# Side-chain swaps in a minibinder against an importin N-terminal domain-containing protein

The target, an importin N-terminal domain-containing protein from Euteleostomi: MEGGKPSLALVYQAVQALYHDPDPAGKERASVWLGELQRSMYAWEISDQLLQLKQDVESCYFAAQTMKMKIQTSFYELPADTHMSLRDSLLAHIENLKDLSPIIVTQLALAIADLALQMASWKGCVHTH

The starting 63-residue minibinder: SLLEPLFAMFREVLRKFKGRSGSGNSPQEKAVLKAFKKAVRKVSDGDEDEEEEEELFEEELRR

A model of the two together, with the target as the first chain:
Amino acid sequence: MEGGKPSLALVYQAVQALYHDPDPAGKERASVWLGELQRSMYAWEISDQLLQLKQDVESCYFAAQTMKMKIQTSFYELPADTHMSLRDSLLAHIENLKDLSPIIVTQLALAIADLALQMASWKGCVHTH
Amino acid sequence: SLLEPLFAMFREVLRKFKGRSGSGNSPQEKAVLKAFKKAVRKVSDGDEDEEEEEELFEEELRR
């Protein structure tokens, strides 16, 4: 992600363009930019912040999907001392967002399940050497 | 084993939904079950115990 961590306002604008830009080129530019964000290390913090703000269904769904993806593909990016705080944050998010949409619950549950596996595997590796 | 921490987490998530409708069969709870069954399949790699293990998660949801 060039230029450092983007603002939440910019991320929100990109999510809105992805879903609602009447120009297909605008949708595509948003999609490409959001994909770059998802591959970056900033995706962890930004996704958590979007879920915390709970501004709308689209941004929450994007954040939940991003979190699931990062846990599945990029768990190694997380410092070990952040594993438990991420777990607790996702548990709070699924509780706070459960009545918003089942598709968000699905993505958060997938993320939480995969996080449980990643954390258990990490502990096994560290403790067994 | 990886199943024990997975099952413990499943219980913790289900607690977020308990006391709502009292049915234990909401779309949200079914979505949670489906997600955790998918994780069971990753751990079990399709062996004979997979079906038994998934049944344990289904029984926990019904409680």

The site is a helical surface where greasy residues (L91, I94, V105, L110, I112, L117) mix with alanines (A109, A113, A116, A120) and charges (R87, E95, K98, D114). The binder covers it with helices 1 and 2. Every residue named here with a number above 63 is the target's, and the rest are the binder's. All structures and binding effects are computed, not measured.

## Candidate 1: R20Y, Q28A, A35M, F36H

Loop residue R20 pairs with target D99, close to the like charge of K98. On helix 2, Q28 hydrogen-bonds to the K98 backbone, A35 rests on A109 and L110, and F36 on A113.

The combination is predicted to be strongly deleterious, with no reliable bound arrangement. Crowding at 35 and a more polar ring at 36 are plausible causes. The start remains the working design.

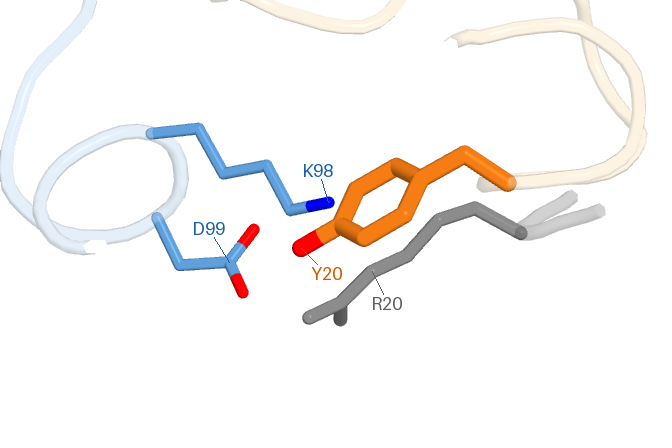
R20Y overlaid on the earlier pose near target K98 and D99, with the old side chain gray, the new one orange and target residues blue. Dashes in these pictures mark polar contacts in a single prediction; the text goes by what most predictions agree on, which may be fewer bonds.

## Candidate 2: K16R, F17L, R20K, A39R

On helix 1, K16 forms a salt bridge with target E95, and F17 lies against I94 and K98. R20 pairs with D99, while A39 on helix 2 only grazes A113 and L117.

This is a better predicted binder and becomes the working design. R39 reaches across A113 and L117 and takes over the D114 salt bridge from binder K42. R16 keeps E95 and adds L91, L17 keeps its packing and hydrogen-bonds to K98 through the backbone, and K20 lets go. Arginine's ability to pack while pairing with an acid may explain the gain, though no swap is isolated.

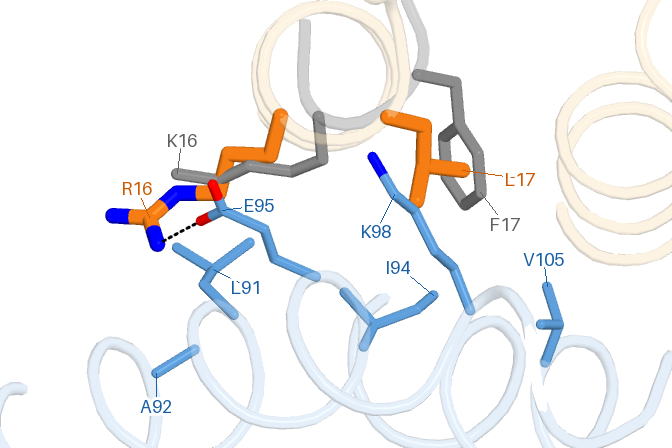
K16R and F17L beside target L91, I94, E95 and K98.

## Candidate 3: R16Q, L17I, F36V, K38R

R16 pairs with target E95, L17 touches I94 and K98, F36 covers A109 and A113, and K38 brushes L110.

The modelled interaction gets much weaker, and the binder's placement becomes uncertain. Glutamine cannot form a salt bridge, and valine may be too short to cover the alanines.

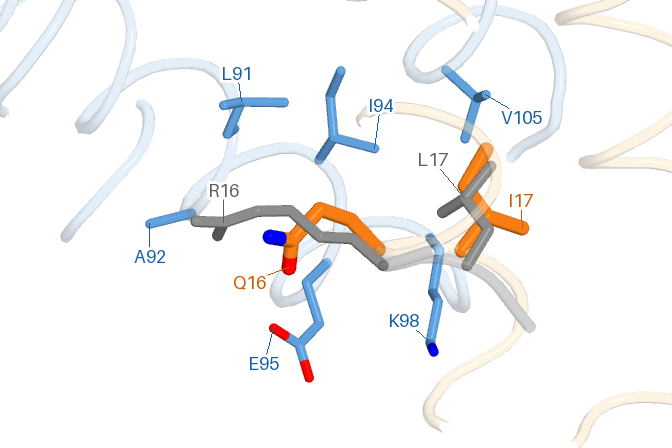
R16Q and L17I near target L91, I94, E95 and K98.

## Candidate 4: L6E, M9I, Q28R, R39Y

On helix 1, L6 sits on target A113 and L117, and M9 spans R87, L91, I112 and A116. Q28 hydrogen-bonds to K98 and D99, and R39 pairs with D114.

These swaps are predicted to diminish binding sharply, leaving no dependable docking. Likely liabilities include an acid on a greasy patch and a tyrosine that cannot match D114's charge.

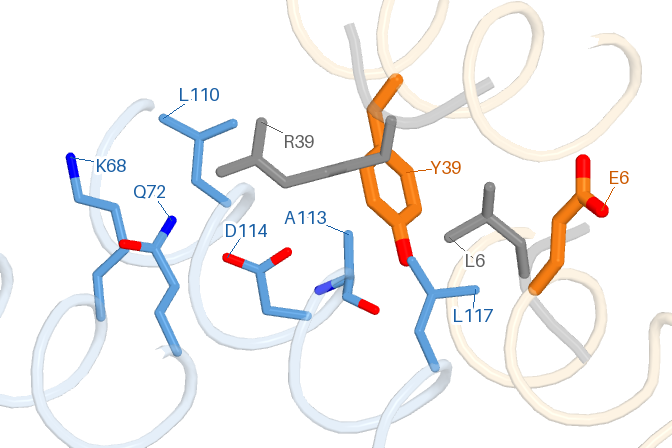
R39Y and L6E overlaid on the earlier pose, with target A113, D114 and L117.

## Candidate 5: E12D, A31L, K38E, R39Q

E12 on helix 1 leans on target L91. A31 skims P102, V105 and T106, K38 brushes L110, and R39 pairs with D114.

The result is a far poorer predicted binder. D12 gains a salt bridge to R87, L31 meets V105 and Q39 hydrogen-bonds to D114, but E38 touches nothing steadily. The binder shifts, taking M9 off R87 and L91, and L6 off A113. The new contacts apparently cannot repay the disturbed packing.

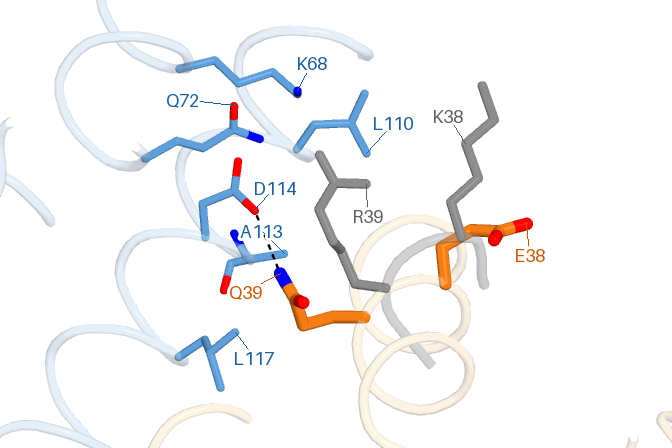
R39Q and K38E beside target L110, A113, D114 and L117.

## Candidate 6: L2I, L6E, R16L, V43A

L2, L6 and V43 all touch target L117, with L6 also on A113. R16 engages L91 and E95.

Predicted binding falls steeply. In a shifted pose, I2 and A43 lose contact, E6 keeps only A113, and L16 packs against L91 without the salt bridge. Stripping the hydrophobic cover from L117 probably contributes.

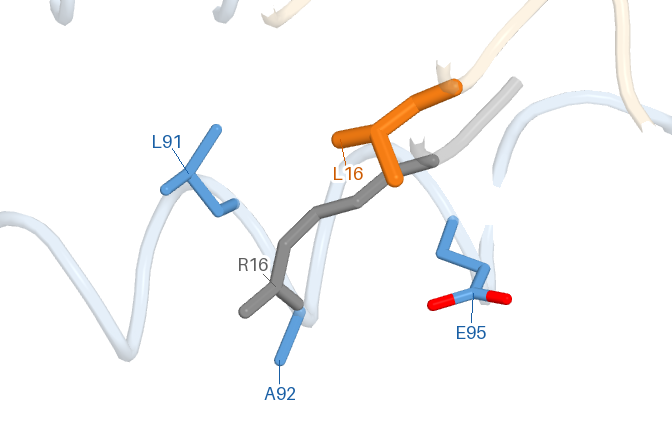
R16L near target L91, A92 and E95.

## Candidate 7: R16Y, A35Y, F36M, V43K

R16 pairs with target E95, A35 and F36 flank A109, and V43 rests on L117.

The set is predicted to be highly deleterious, and no convincing complex emerges. Tyrosine may not fit where alanine sat, and lysine brings charge to a hydrophobic contact.

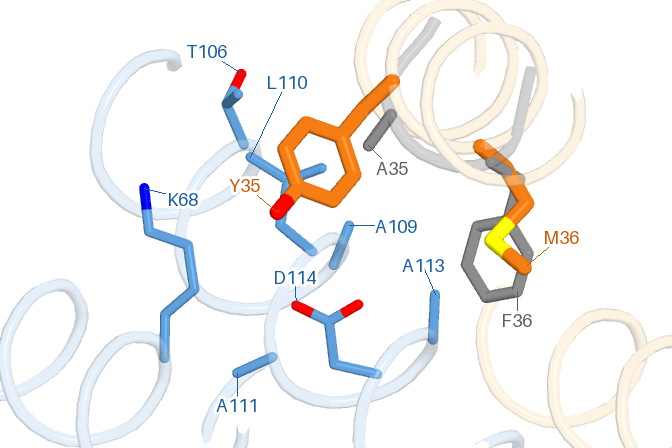
A35Y and F36M overlaid on the earlier pose, with target A109, L110 and A113.

## Candidate 8: L2K, E12I, Q28A, E53I

L2 touches target L117 and E12 touches L91. Q28 hydrogen-bonds to K98 and D99, while E53 on helix 3 has no steady target partner.

The modelled interaction gets stronger, making this the new working design. I12 sits on L91, and A28 fits against K98 and V105 without the hydrogen bonds. K2 hardly reaches L117, and I53 stays off the target. Elsewhere, A31 settles onto V105, and K38 and R39 onto L110, although M9 leaves L91 and R39 leaves L117. A greasier partner for L91 and a snugger helix 2 are reasonable explanations.

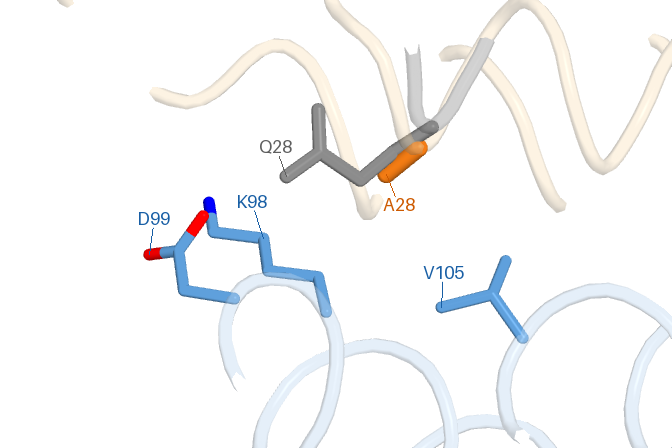
Q28A beside target K98, D99 and V105.

## Candidate 9: R16I, L17N, F36Y, R39W

R16 and R39 pair with target E95 and D114, respectively. L17 contacts I94 and K98, and F36 covers A109 and A113.

This is a much poorer predicted binder, with no trustworthy placement. Removing both arginines while adding polar groups to hydrophobic contacts probably costs too much.

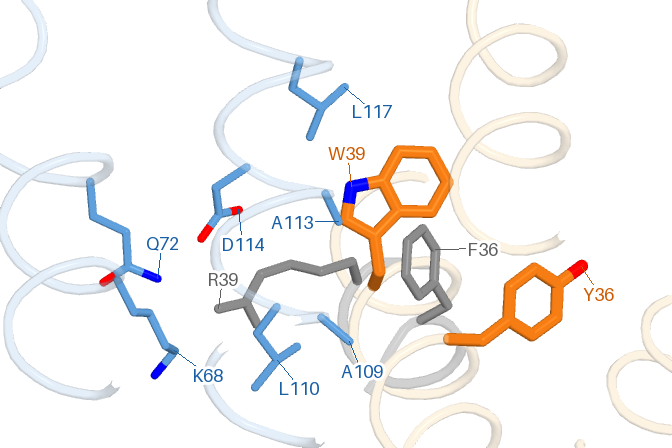
R39W and F36Y near target A109, L110, A113 and D114.

## Candidate 10: R16Y, V32A, A35I, R39E

The arginines hold their salt bridges, while V32 and A35 on helix 2 both meet target A109.

The swaps are predicted to diminish binding greatly, and the binder finds no clear seat. E39 would likely repel D114, and reshaping 32 and 35 may spoil the fit around A109.

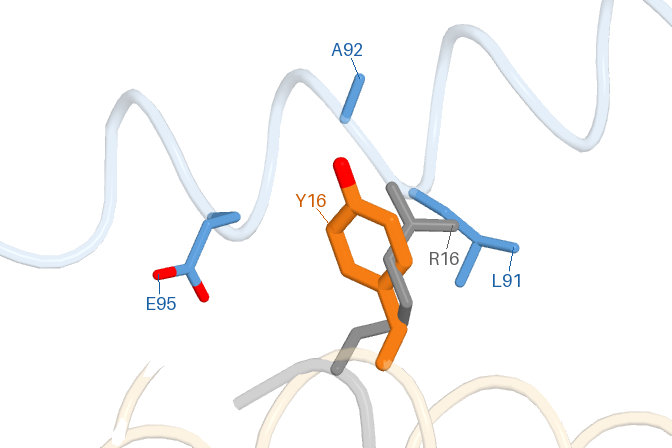
R16Y beside target L91, A92 and E95.

## Candidate 11: L6N, A28G, K38L, R39K

L6 covers target A113 and L117, A28 meets K98 and V105, K38 lies on L110, and R39 pairs with D114.

Here the modelled interaction gets far weaker, even though K39 keeps the salt bridge. The binder shifts: N6 moves to A120, G28 and L38 make only glancing contact, M9 leaves I112 and I12 leaves L91. The charge pair seems insufficient without the surrounding packing.

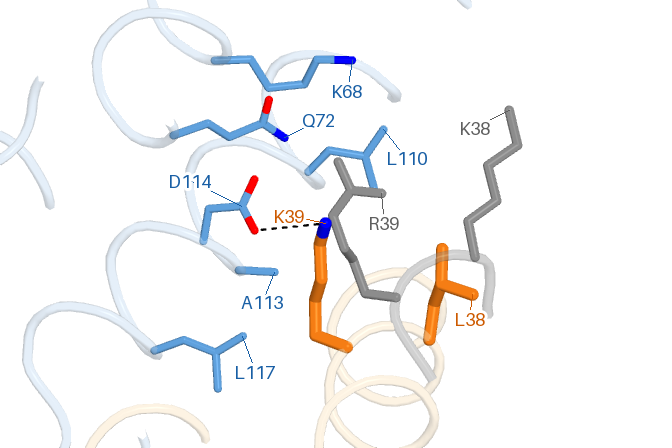
R39K and K38L near target L110, A113, D114 and L117.

## Candidate 12: A28G, V32I, F36I, R39I

These positions run along helix 2, facing target V105, A109, A113 and D114 in turn.

A large loss of binding is predicted, with no well-defined complex. Glycine and β-branched isoleucine may weaken the helix, and I39 cannot pair with D114.

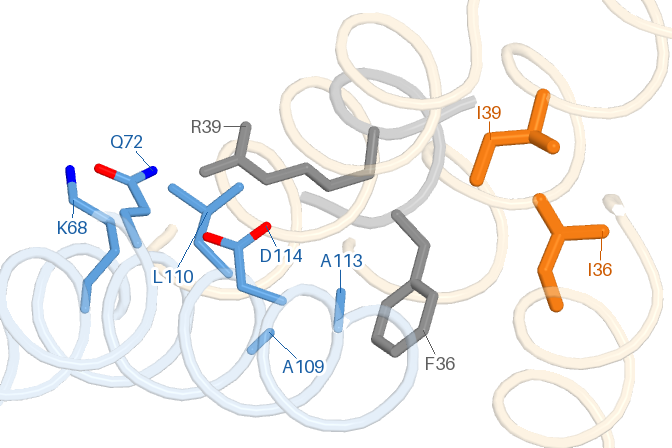
R39I and F36I overlaid on the earlier pose, with target A109, L110, A113 and D114.

## Candidate 13: P5V, M9L, L17D, A35M

P5 on helix 1 touches target A120, and M9 reaches R87, I112 and A116. L17 lies on I94 and K98, and A35 on A109 and L110.

Together the swaps are predicted to be severely deleterious, and the docking is uncertain. Aspartate against I94 and extra bulk at 35 are the likeliest suspects.

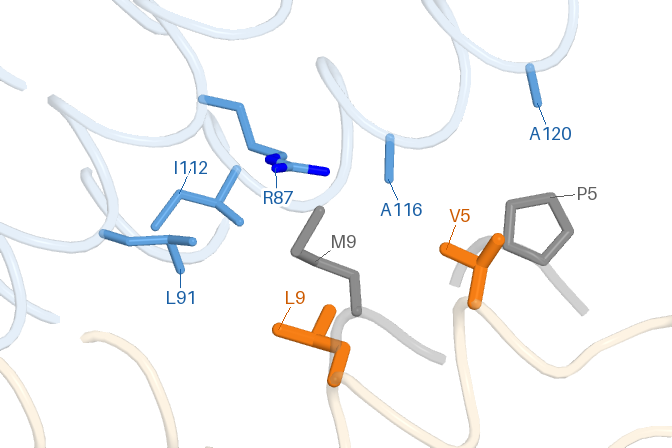
M9L and P5V overlaid on the earlier pose, with target R87, I112, A116 and A120.

## Candidate 14: L6N, V32L, F36Q, K38R

L6 and F36 converge on target A113 from different helices. V32 touches A109, and K38 touches L110.

The candidate is a far poorer predicted binder and cannot be placed reliably. Polar amides around A113 would probably shed water without finding hydrogen-bond partners.

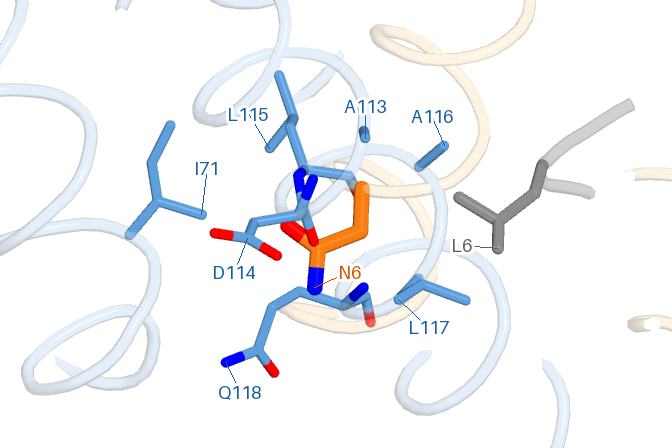
L6N overlaid on the earlier pose, with target A113, A116 and L117.

## Candidate 15: R16T, L17I, G19R, S26E

R16 engages target L91 and E95, and L17 meets I94 and K98. Loop residues G19 and S26 make no lasting target contact.

The change is predicted to be about neutral, so the working design stays. T16 rests against E95, I17 moves to L100, and E26 remains free. R19 now supplies the salt bridge to E95, which K20 also contacts. The loop may be compensating for the loss of R16.

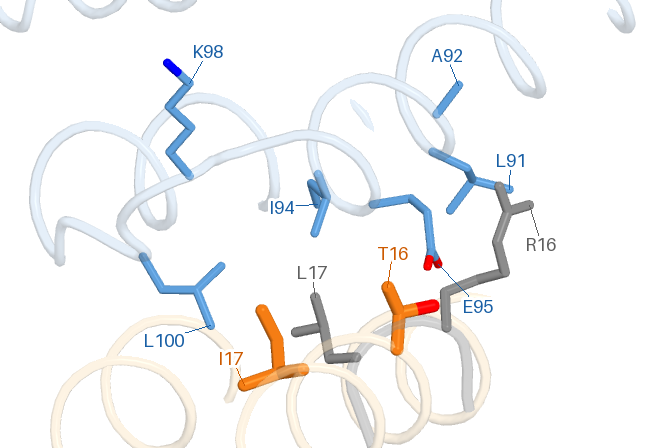
L17I and R16T near target I94, E95, K98 and L100.

## Candidate 16: L6S, R16G, A28K, A31L

L6 covers target A113 and L117, R16 pairs with E95, and both alanines sit against V105.

The modelled interaction weakens drastically, leaving no credible pose. Serine and glycine offer little packing, while lysine at 28 could crowd the site and repel target K98.

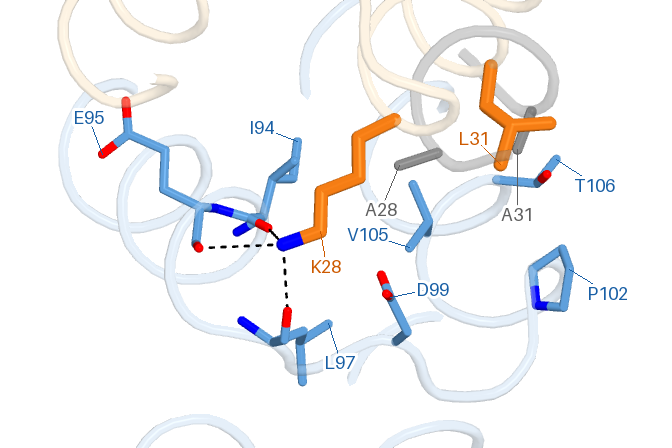
A28K and A31L near target D99, P102, V105 and T106.

## Candidate 17: L6A, A31Y, V32E, A35Q

L6 contacts target A113 and L117, A31 meets V105, and V32 and A35 share A109.

These swaps are predicted to diminish binding heavily, with no settled geometry. Alanine likely under-fills position 6, and the larger or polar replacements probably suit the tight, nonpolar helix 2 contact poorly.

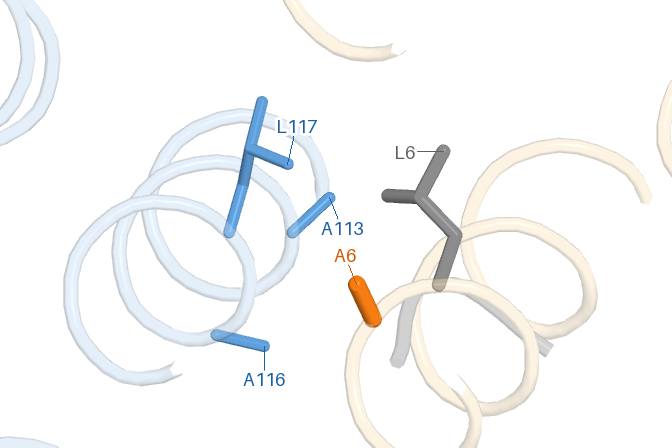
L6A beside target A113, A116 and L117.

## The final design and what the target wants

Candidate 8 is the best predicted binder, carrying L2K, E12I, K16R, F17L, R20K, Q28A, A39R and E53I, and its interface is modelled with confidence.

Final sequence: SKLEPLFAMFRIVLRRLKGKSGSGNSPAEKAVLKAFKKRVRKVSDGDEDEEEIEELFEEELRR

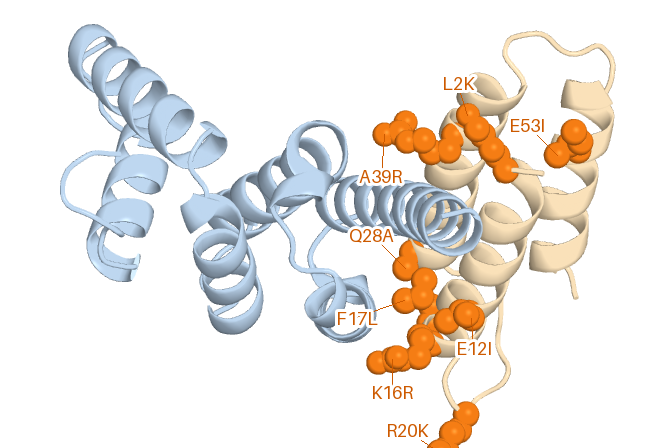
The final complex, with the target pale blue, the binder pale orange and side chains that differ from the start as orange spheres.

Because swaps always come in groups, preferences at single positions are inferences. The predictions favor a hydrophobic stripe on binder helix 1 (L6, M9, I12, V13, L17), running from target L117 to I94. On helix 2 they favor small residues at 28, 31 and 35, with V32 and F36 over target A109 and A113, and V43 on L117.

They also favor positive partners for the target's acids: arginine at 39 for D114, and arginine at 16 for E95, a job that loop position 19 may be able to take over. The changes to avoid, judging by the poorer predicted binders, are small or polar residues at 6, polar residues at 17, glycine or positive charge at 28, added bulk at 31 or 35, and replacement of V32 or F36.